The target was a DUF6916 family protein from Pokkaliibacter: MTIPVDLSIVSHEDFHKVLGNTFVVENTGIECTLTSVSARKPHPDLPRTPFSLTFTSNSKAILPQGTYHLINPDLPDLSIFIVPIKEEQTGIVYQAVFN

The starting antibody Fv, with its heavy (H:) and light (L:) chains each numbered sequentially, was: VH: DVQLQESGPSLVKPSQTLSLTCSVTGDSVTSDEWSWIRKFPGNRLEYMGYVDLDGDTYYNPSLKSRISITRDTSKNQYYLDLNSVTTEDTATYYCANGNGQYWGQGTLVTVSA VL: DIVLTQSPATLSVTPGNSVSLSCRASQSIYNGLHWYQQKSHESPRLLIKFTNKLESGIPSRFSGSGSGTDFTLSINSVETEDFGMYFCQQLFDDPYTFGGGTKLEIK

Predicted starting complex, target first:
């Protein structure tokens, strides 16, 4: 398959279905759990409701902000821009924002 | 290491605004979602609302326009304002982070004439 | 609003025995369910995240299972410190809601 995954076709509802699931961050050796999905206020001029995600890793290793391939069997493979936002006792919390 | 502490009045008169403060230590108020939950007499829990990482708010429709949740990043606090209270708002009020890992000790607020 | 129905309302158990507590959702919430314990005069304590993920520091005798609309909290070999109230909470859709609770008490 040579067609890239189109992030414009995913919605916060797709991620609500996998809340709490583990995602593999490809080529990093790191796994993370989808720990929140926060839908923003809808706007009639927007093609979809904006939302944000948090992923909590199980490693103290910090991925620099950037785009990573996040793999979960219940979603298409996605390239998601994530930003480390805080350190927890056993891992790191990352945020992704979708407009 | 994260600690939450509610503060505010324990007695409020009907029709007044209930105002509570949650002081957060061990984490930044901008690094998590922060919620207010209350427990009525009889052990019923109600999720009142939250403020997200970007400062956007989400409120239980049962509270309609009576509720406001705000935060102050310089004080590392967030707040509950509940307008036009009645005796049915008597409850123990808790602050908590979004995933429910950390809770304050709770504060009983009685609404009585 | 998504209604969570917990059963039984009260469960009496002799320490050392195992129990299961039920939480049923009025619509599918997939895996978006947490379990809390609340003892008298204490704040709720998170036990299980996202249906089956044990919170750090919680004894392994607690476990969660289920999906969709039917969820179970299991406690193997109940200890005296386990008595109290247990609540489920859904985090799938706004407003987030809690179940009515199950009281676990000594038989």
């Amino acid at each position: 398959m040579t067609i890239p995954v189109d992030l414009s076709i995913v919605s916060h509802e797709d991620f609500h279905k996998v809340l709490g699931n583990t995602f593999v961050v490809e080529n990093t050796g790191i796994e993370c759990t989808l720990t929140s999905v926060s839908a923003r206020k809808p706007h009639p001029d927007l093609p979809r409701t904006p939302f944000s995600l948090t992923f909590t890793s199980n490693s103290k290793a910090i991925l620099p902000q950037g785009t990573y391939h996040l793999i979960n069997p219940d979603l298409p493979d996605l390239s998601i821009f994530i930003v480390p936002i805080k350190e927890e006792q056993t891992g790191i919390v990352y945020q992704a924002v979708f407009n | 290491d994260v600690q939450l502490q509610e503060s505010g009045p324990s007695l409020v008169k009907p029709s007044q605004t209930l105002s509570l403060t949650c002081s957060v230590t061990g984490d930044s108020v901008t690094s998590d979602e922060w919620s207010w939950i209350r427990k009525f007499p009889g052990n019923r829990l109600e999720y009142m609302g939250y403020v997200d990482l970007d400062g956007d708010t989400y409120y239980n429709p049962s509270l309609k326009s009576r509720i406001s949740i705000t935060r102050d990043t310089s004080k590392n606090q967030y707040y509950l304002d509940l307008n036009s209270v009645t005796t049915e708002d008597t409850a123990t009020y808790y602050c908590a982070n979004g995933n429910g890992q950390y809770w304050g000790q709770g504060t009983l607020v009685t609404v009585s004439a | 609003d998504i209604v969570l129905t917990q059963s039984p309302a009260t469960l009496s158990v002799t320490p050392g025995n195992s129990v299961s507590l039920s939480c049923r959702a009025s619509q599918s919430i997939y895996n978006g369910l947490h379990w809390y314990q609340q003892k008298s005069h204490e704040s709720p304590r998170l036990l299980i995240k996202f249906t089956n993920k044990l919170e750090s520091g919680i004894p392994s005798r607690f476990s969660g299972s289920g999906s969709g609309t039917d969820f179970t909290l299991s406690i193997n070999s109940v200890e005296t410190e386990d008595f109290g109230m247990y609540f489920c909470q859904q985090l799938f859709d706004d407003p987030y809601t809690f179940g009515g609770g199950t009281k676990l008490e000594i038989k």

All structures and binding outcomes here were computed, and none was measured in an experiment.

Round 1 tried L:F92Y, and the predicted binding verdict was neutral. In the starting design, L:Phe92 in CDR-L3 rested against the target's His16 and hydrogen-bonded to it through its own backbone. Tyrosine preserved that arrangement and also reached the target's Lys17. Adding a hydroxyl left the ring and backbone available for the same jobs, and the extra contact brought no clear benefit. The starting design remained the running best.

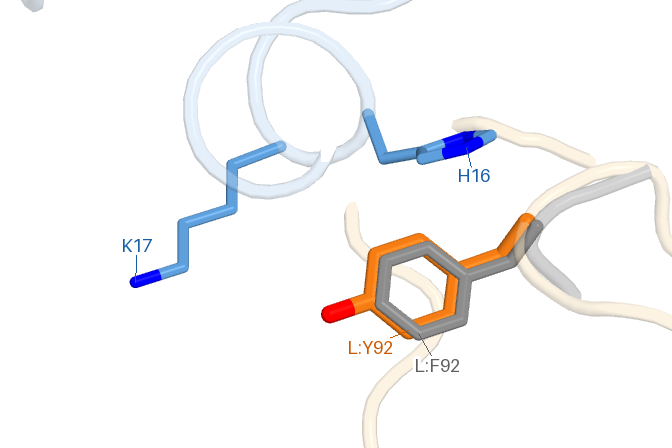
L:F92Y beside the target's His16 and Lys17, with the old side chain in gray, the new one in orange and target residues in blue. In every panel, a dashed line is a polar contact in that particular model; the description keeps to bonds found in a majority of the models.

In round 2, the L:Y30V mutant was predicted to bind far less tightly than the running best. L:Tyr30 in CDR-L1 had lain against the target's Lys17, a natural pairing because an aromatic ring offers a broad surface to lysine's long side chain. With valine there, the antibody could not be placed reliably on the target, so there were no new contacts to read. A short, branched side chain probably could not cover the same surface. Tyrosine stayed.

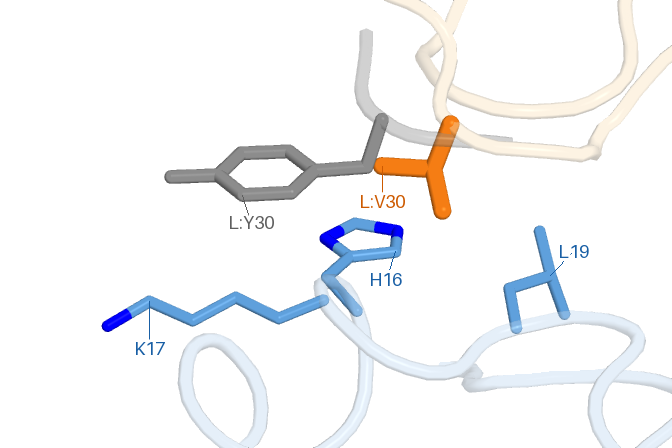
L:Y30V with the target's His16, Lys17 and Leu19.

With H:D32R in round 3, modelled binding worsened sharply. H:Asp32 in CDR-H1 had formed a salt bridge with the target's Lys86, as had nearby H:Asp27. The arginine variant gave no trustworthy binding arrangement. The likely cause was the charge reversal, which removed an attraction and put a bulky positive group where the positive lysine needed to sit. The edit was dropped.

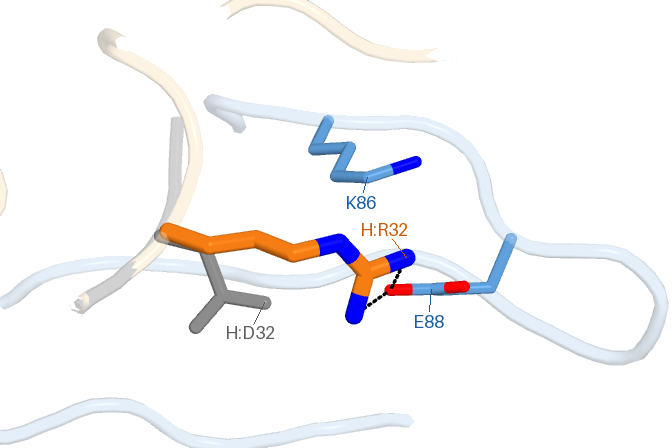
H:D32R with the target's Lys86 and Glu88.

For H:D52A in round 4, the computed verdict was neutral. H:Asp52 in CDR-H2 had hydrogen-bonded to the target's Ser38, whereas alanine, lacking a polar side chain, found no lasting partner. In the same loop, H:Tyr58 also lost its hydrogen bonds to the backbone of the target's Ala39 and Arg40, along with its packing against Ala39. That all this could go without a clear penalty suggested that these contacts contributed little. With nothing gained, the aspartate was kept.

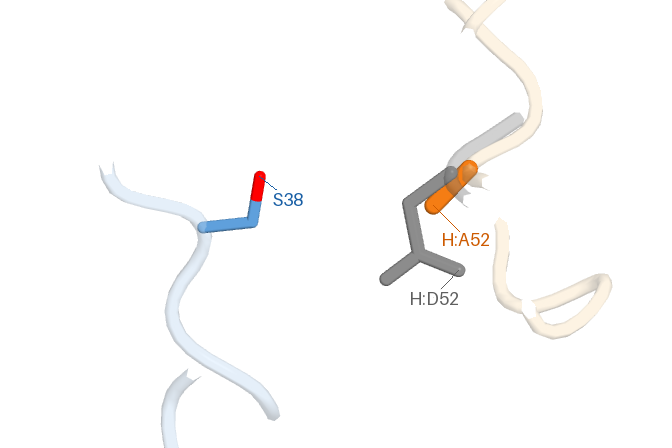
H:D52A next to the target's Ser38.

The H:S31T mutant of round 5 was expected to bind more tightly than the running best. H:Ser31 in CDR-H1 had used its backbone to hydrogen-bond to the target's Lys86. Threonine retained that bond and also packed against the lysine. Its additional methyl group plausibly gave the hydrocarbon stretch of Lys86 something to lean on, complementing the aspartates that met its charged tip. H:S31T was carried forward in the new running best.

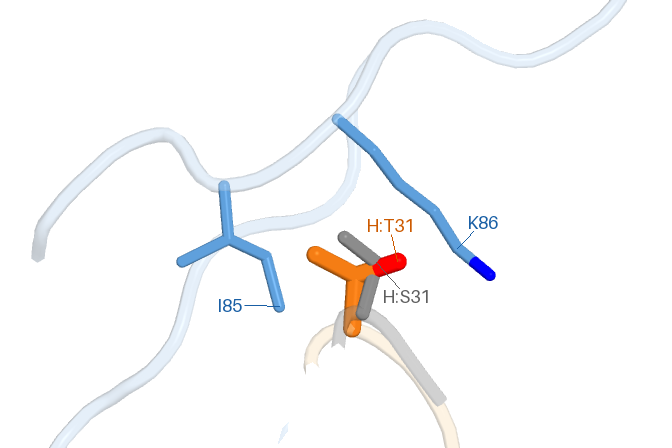
H:S31T with the target's Ile85 and Lys86.

Predicted binding held with H:Y58D in round 6. Although H:Tyr58 had touched the target in the starting design, it no longer did so consistently in the running best, and neither did the aspartate that replaced it. Trading a large ring for a small acid is a drastic chemical change, so the indifference suggested that this CDR-H2 position lay outside the working interface. The edit was not kept.

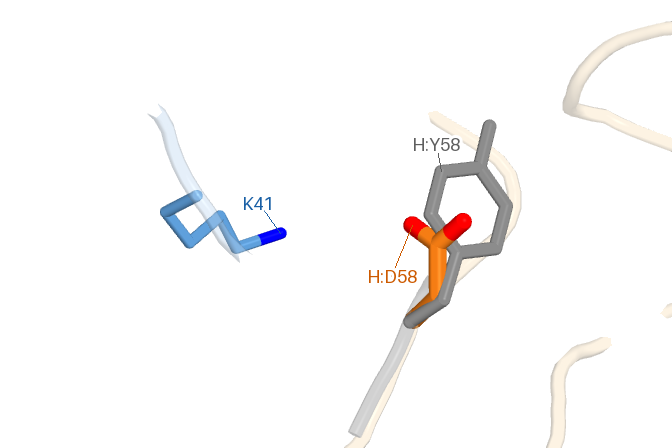
H:Y58D and the target's Lys41.

Round 7 brought H:L53Y, for which the predicted verdict was unfavorable. H:Leu53 in CDR-H2 had nestled against the target's Thr54. Tyrosine still met Thr54 and extended to the target's Ile85, but the backbone hydrogen bond from H:Thr31 to Lys86 disappeared. The larger ring may have nudged the neighboring loop out of register, buying a new contact at the expense of a more useful one. Leucine remained.

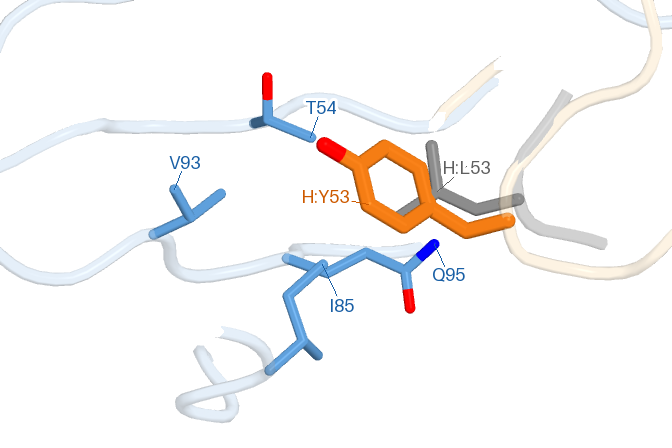
H:L53Y among the target's Thr54, Ile85, Val93 and Gln95.

In round 8, the L:F92Q mutant was predicted to bind about as well as the running best. By then L:Phe92 lay against both His16 and Lys17 of the target, with its backbone still bonded to His16. Glutamine gave up the packing and instead made a hydrogen bond to the backbone of His16. Together with the earlier tyrosine, this suggested a tolerant position where a ring was optional, though every version kept some hydrogen bond to His16. The running best was unchanged.

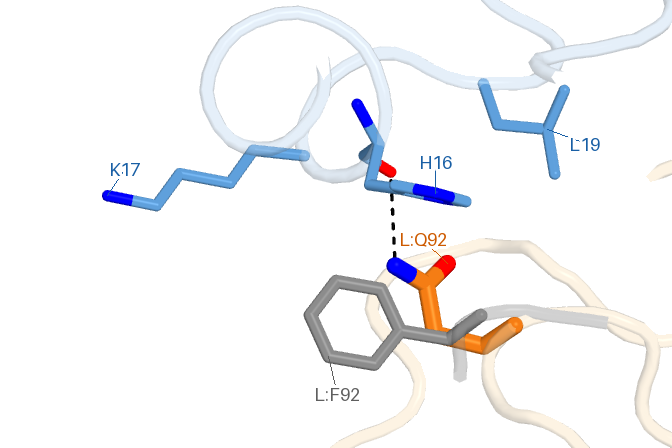
L:F92Q with the target's His16, Lys17 and Leu19.

Modelled binding held steady with H:N99L in round 9. H:Asn99 in CDR-H3 had hydrogen-bonded to the backbone of the target's Thr35. Leucine is similar in size but has no polar group, and it settled against Thr35 instead. The nonpolar contact apparently made up for the lost bond without surpassing it, and asparagine was retained.

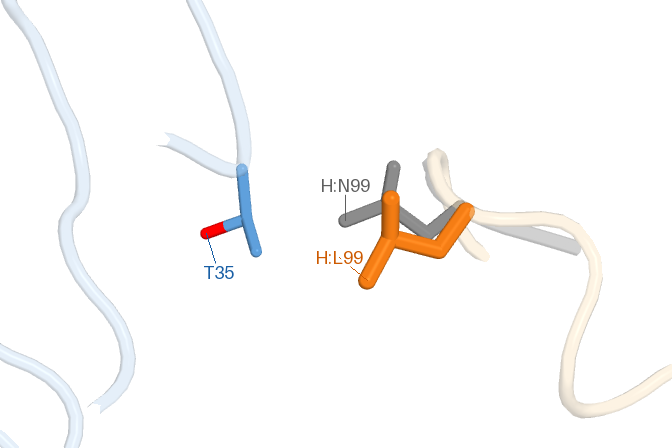
H:N99L beside the target's Thr35.

For L:Y30D in round 10, the computed verdict was strongly unfavorable. The edit removed the ring that had rested on the target's Lys17, and no dependable model of the complex emerged. An aspartate near a lysine could in principle form a salt bridge, but it is short, costly to strip of water and offers little surface for packing. As with valine, losing the ring's reach and breadth seemed the likeliest explanation. The edit was discarded.

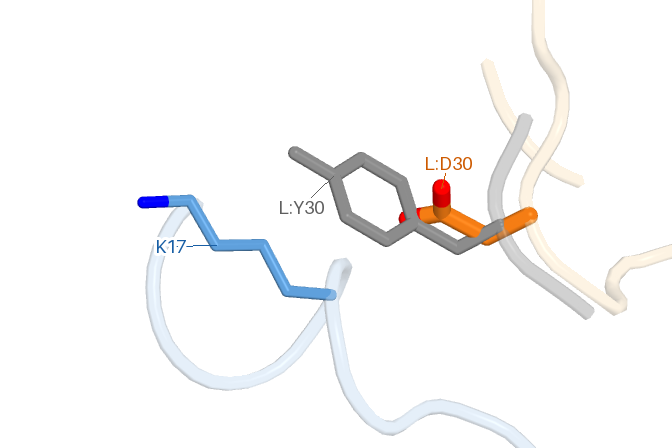
L:Y30D beside the target's Lys17.

The L:Y30F mutant of round 11 was expected to bind less tightly than the running best. Phenylalanine lay against the target's Lys17 as tyrosine had. Elsewhere, H:Leu53 gained contact with the target's Gln95, while H:Thr31 lost its backbone hydrogen bond to Lys86. The penalty was milder than with valine or aspartate, consistent with the ring doing much of the work. Tyrosine's hydroxyl had no identified bonding partner, but it may have influenced how the whole antibody sat. L:Tyr30 was kept.

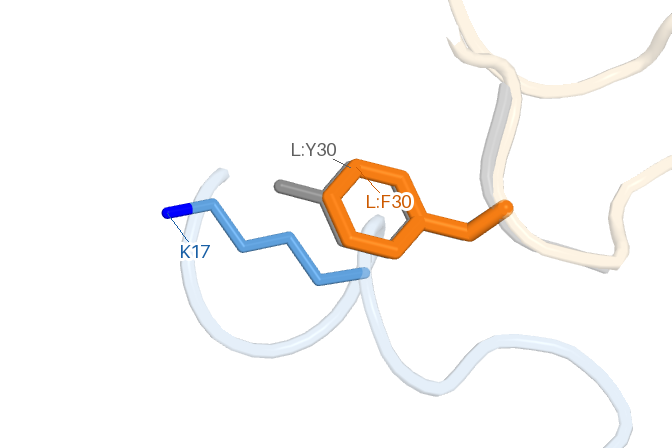
L:Y30F with the target's Lys17.

With H:E33S in round 12, predicted binding stayed about level. H:Glu33 in CDR-H1 had only grazed the target's Ser36 and Ser38, and the shorter serine made no consistent contact. Unlike its neighbor H:Asp32, this acid had no salt bridge to the target, which probably explained why its charge could be spared. The edit was not adopted.

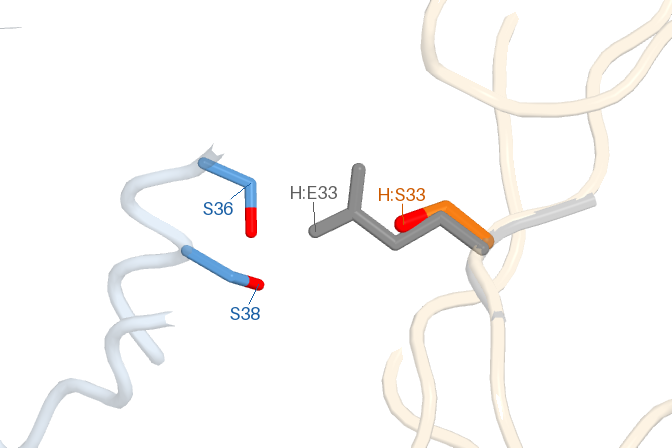
H:E33S near the target's Ser36 and Ser38.

Round 13 tested L:Y96R, and the predicted verdict was favorable. L:Tyr96 in CDR-L3 had made only glancing contact with the target's Val37, and arginine had no persistent partner on the target at all. The contacts therefore did not explain the gain. This position commonly lies where the light and heavy chains meet, so an effect on loop shape or local charge was possible, but speculative. L:Y96R joined H:S31T in the running best.

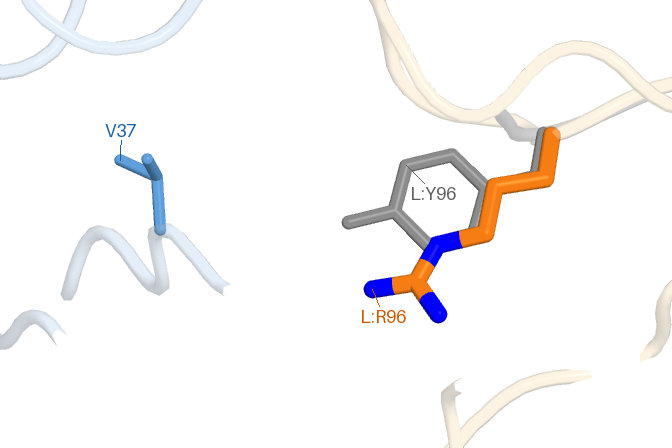
L:Y96R and the target's Val37.

In round 14, the L:L91V mutant was predicted to bind more weakly than the running best. Leucine and valine at this CDR-L3 position both just brushed the target's Leu19, and the differences appeared on the heavy chain. H:Thr31 lost its hydrogen bond to the target's Lys86, H:Leu53 came away from Thr54, and H:Asn99 no longer bonded to the backbone of Thr35. L:Leu91 may thus have supported the surrounding loops or set the angle of approach in a way the shorter valine could not. It was left in place.

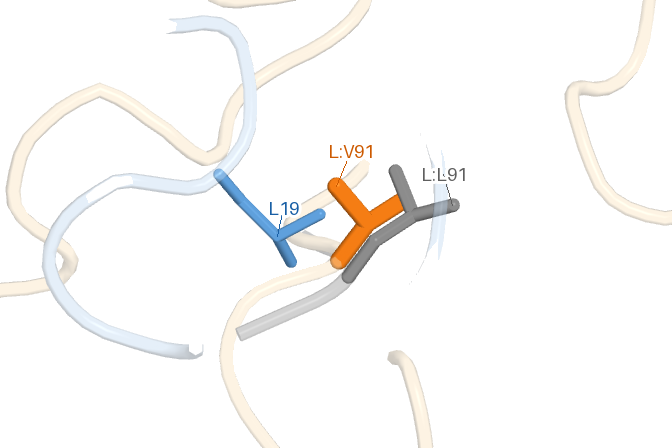
L:L91V near the target's Leu19.

Computed binding held when H:Y58D returned in round 15, this time on a design containing L:Y96R. Once again, neither tyrosine nor aspartate engaged the target in any sustained way. Seeing the same result in a different background strengthened the case that this side chain mattered little, and the running best stood.

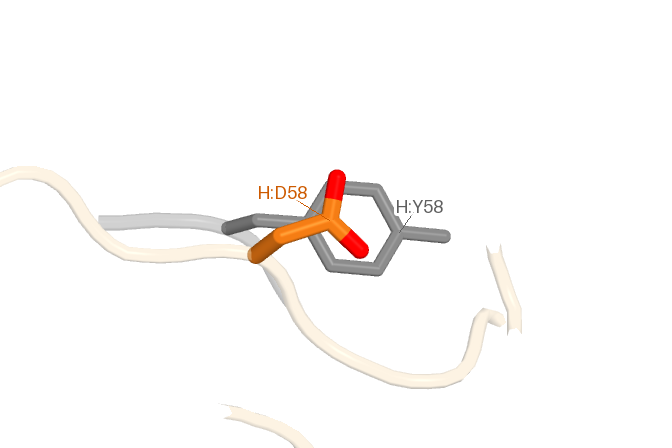
H:Y58D, with no target residue close enough to be drawn.

For L:N31K in round 16, the modelled verdict was neutral. L:Asn31 in CDR-L1 had hydrogen-bonded to the target's Asn21, while lysine merely skimmed Asn21 and Leu19. Hydrogen bonds that water can easily replace often add little, which may have been the case here. Asparagine stayed.

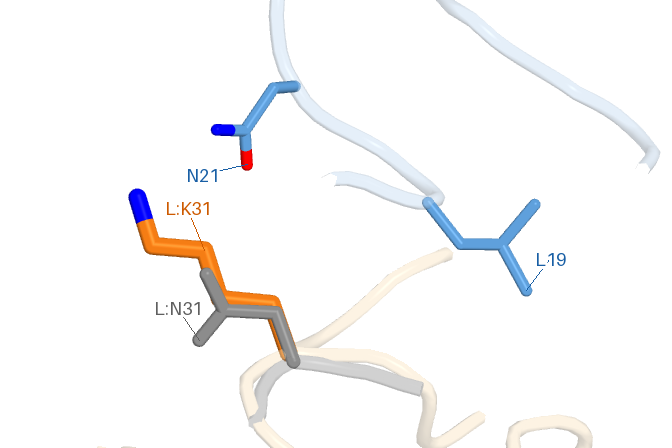
L:N31K with the target's Leu19 and Asn21.

The best design overall was H:S31T/L:Y96R. It was predicted to bind far better than the starting antibody, although confidence in its modelled interface was only moderate.

Its sequence was: VH: DVQLQESGPSLVKPSQTLSLTCSVTGDSVTTDEWSWIRKFPGNRLEYMGYVDLDGDTYYNPSLKSRISITRDTSKNQYYLDLNSVTTEDTATYYCANGNGQYWGQGTLVTVSA VL: DIVLTQSPATLSVTPGNSVSLSCRASQSIYNGLHWYQQKSHESPRLLIKFTNKLESGIPSRFSGSGSGTDFTLSINSVETEDFGMYFCQQLFDDPRTFGGGTKLEIK

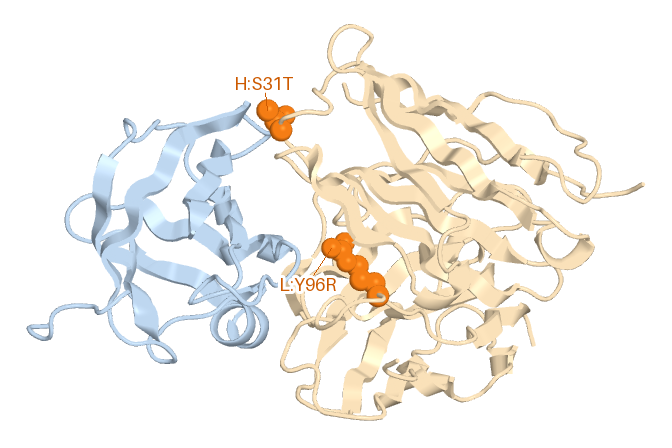
The whole final complex, with the target in pale blue, the binder in pale orange and the side chains of H:S31T/L:Y96R as orange spheres.

Taken together, the predictions favored a binder that met the target's lysines in different ways. At the target's Lys86, they favored acids at H:27 and H:32 for the charge, and threonine at H:31 for packing and a backbone hydrogen bond. That bond was missing from every weaker variant that could still be placed on the target. At the target's Lys17, they favored an aromatic ring at L:30, with tyrosine ahead of phenylalanine. In the final model, H:Asp54 and H:Asp56 also formed salt bridges with the target's Arg40, L:Phe50 covered its Leu19, Gly20 and Thr35, and L:Lys53 leaned on its Thr33, though no round tested those positions.

Around these contacts, the predictions preferred leucine at H:53 and L:91 and, for unclear reasons, arginine at L:96. They tolerated the replacements tried at H:33, H:52, H:58, H:99, L:31 and L:92. The changes they argued against were a positive charge at H:32, a small side chain at L:30 even with a complementary charge, a bulky ring at H:53 and a shorter side chain at L:91.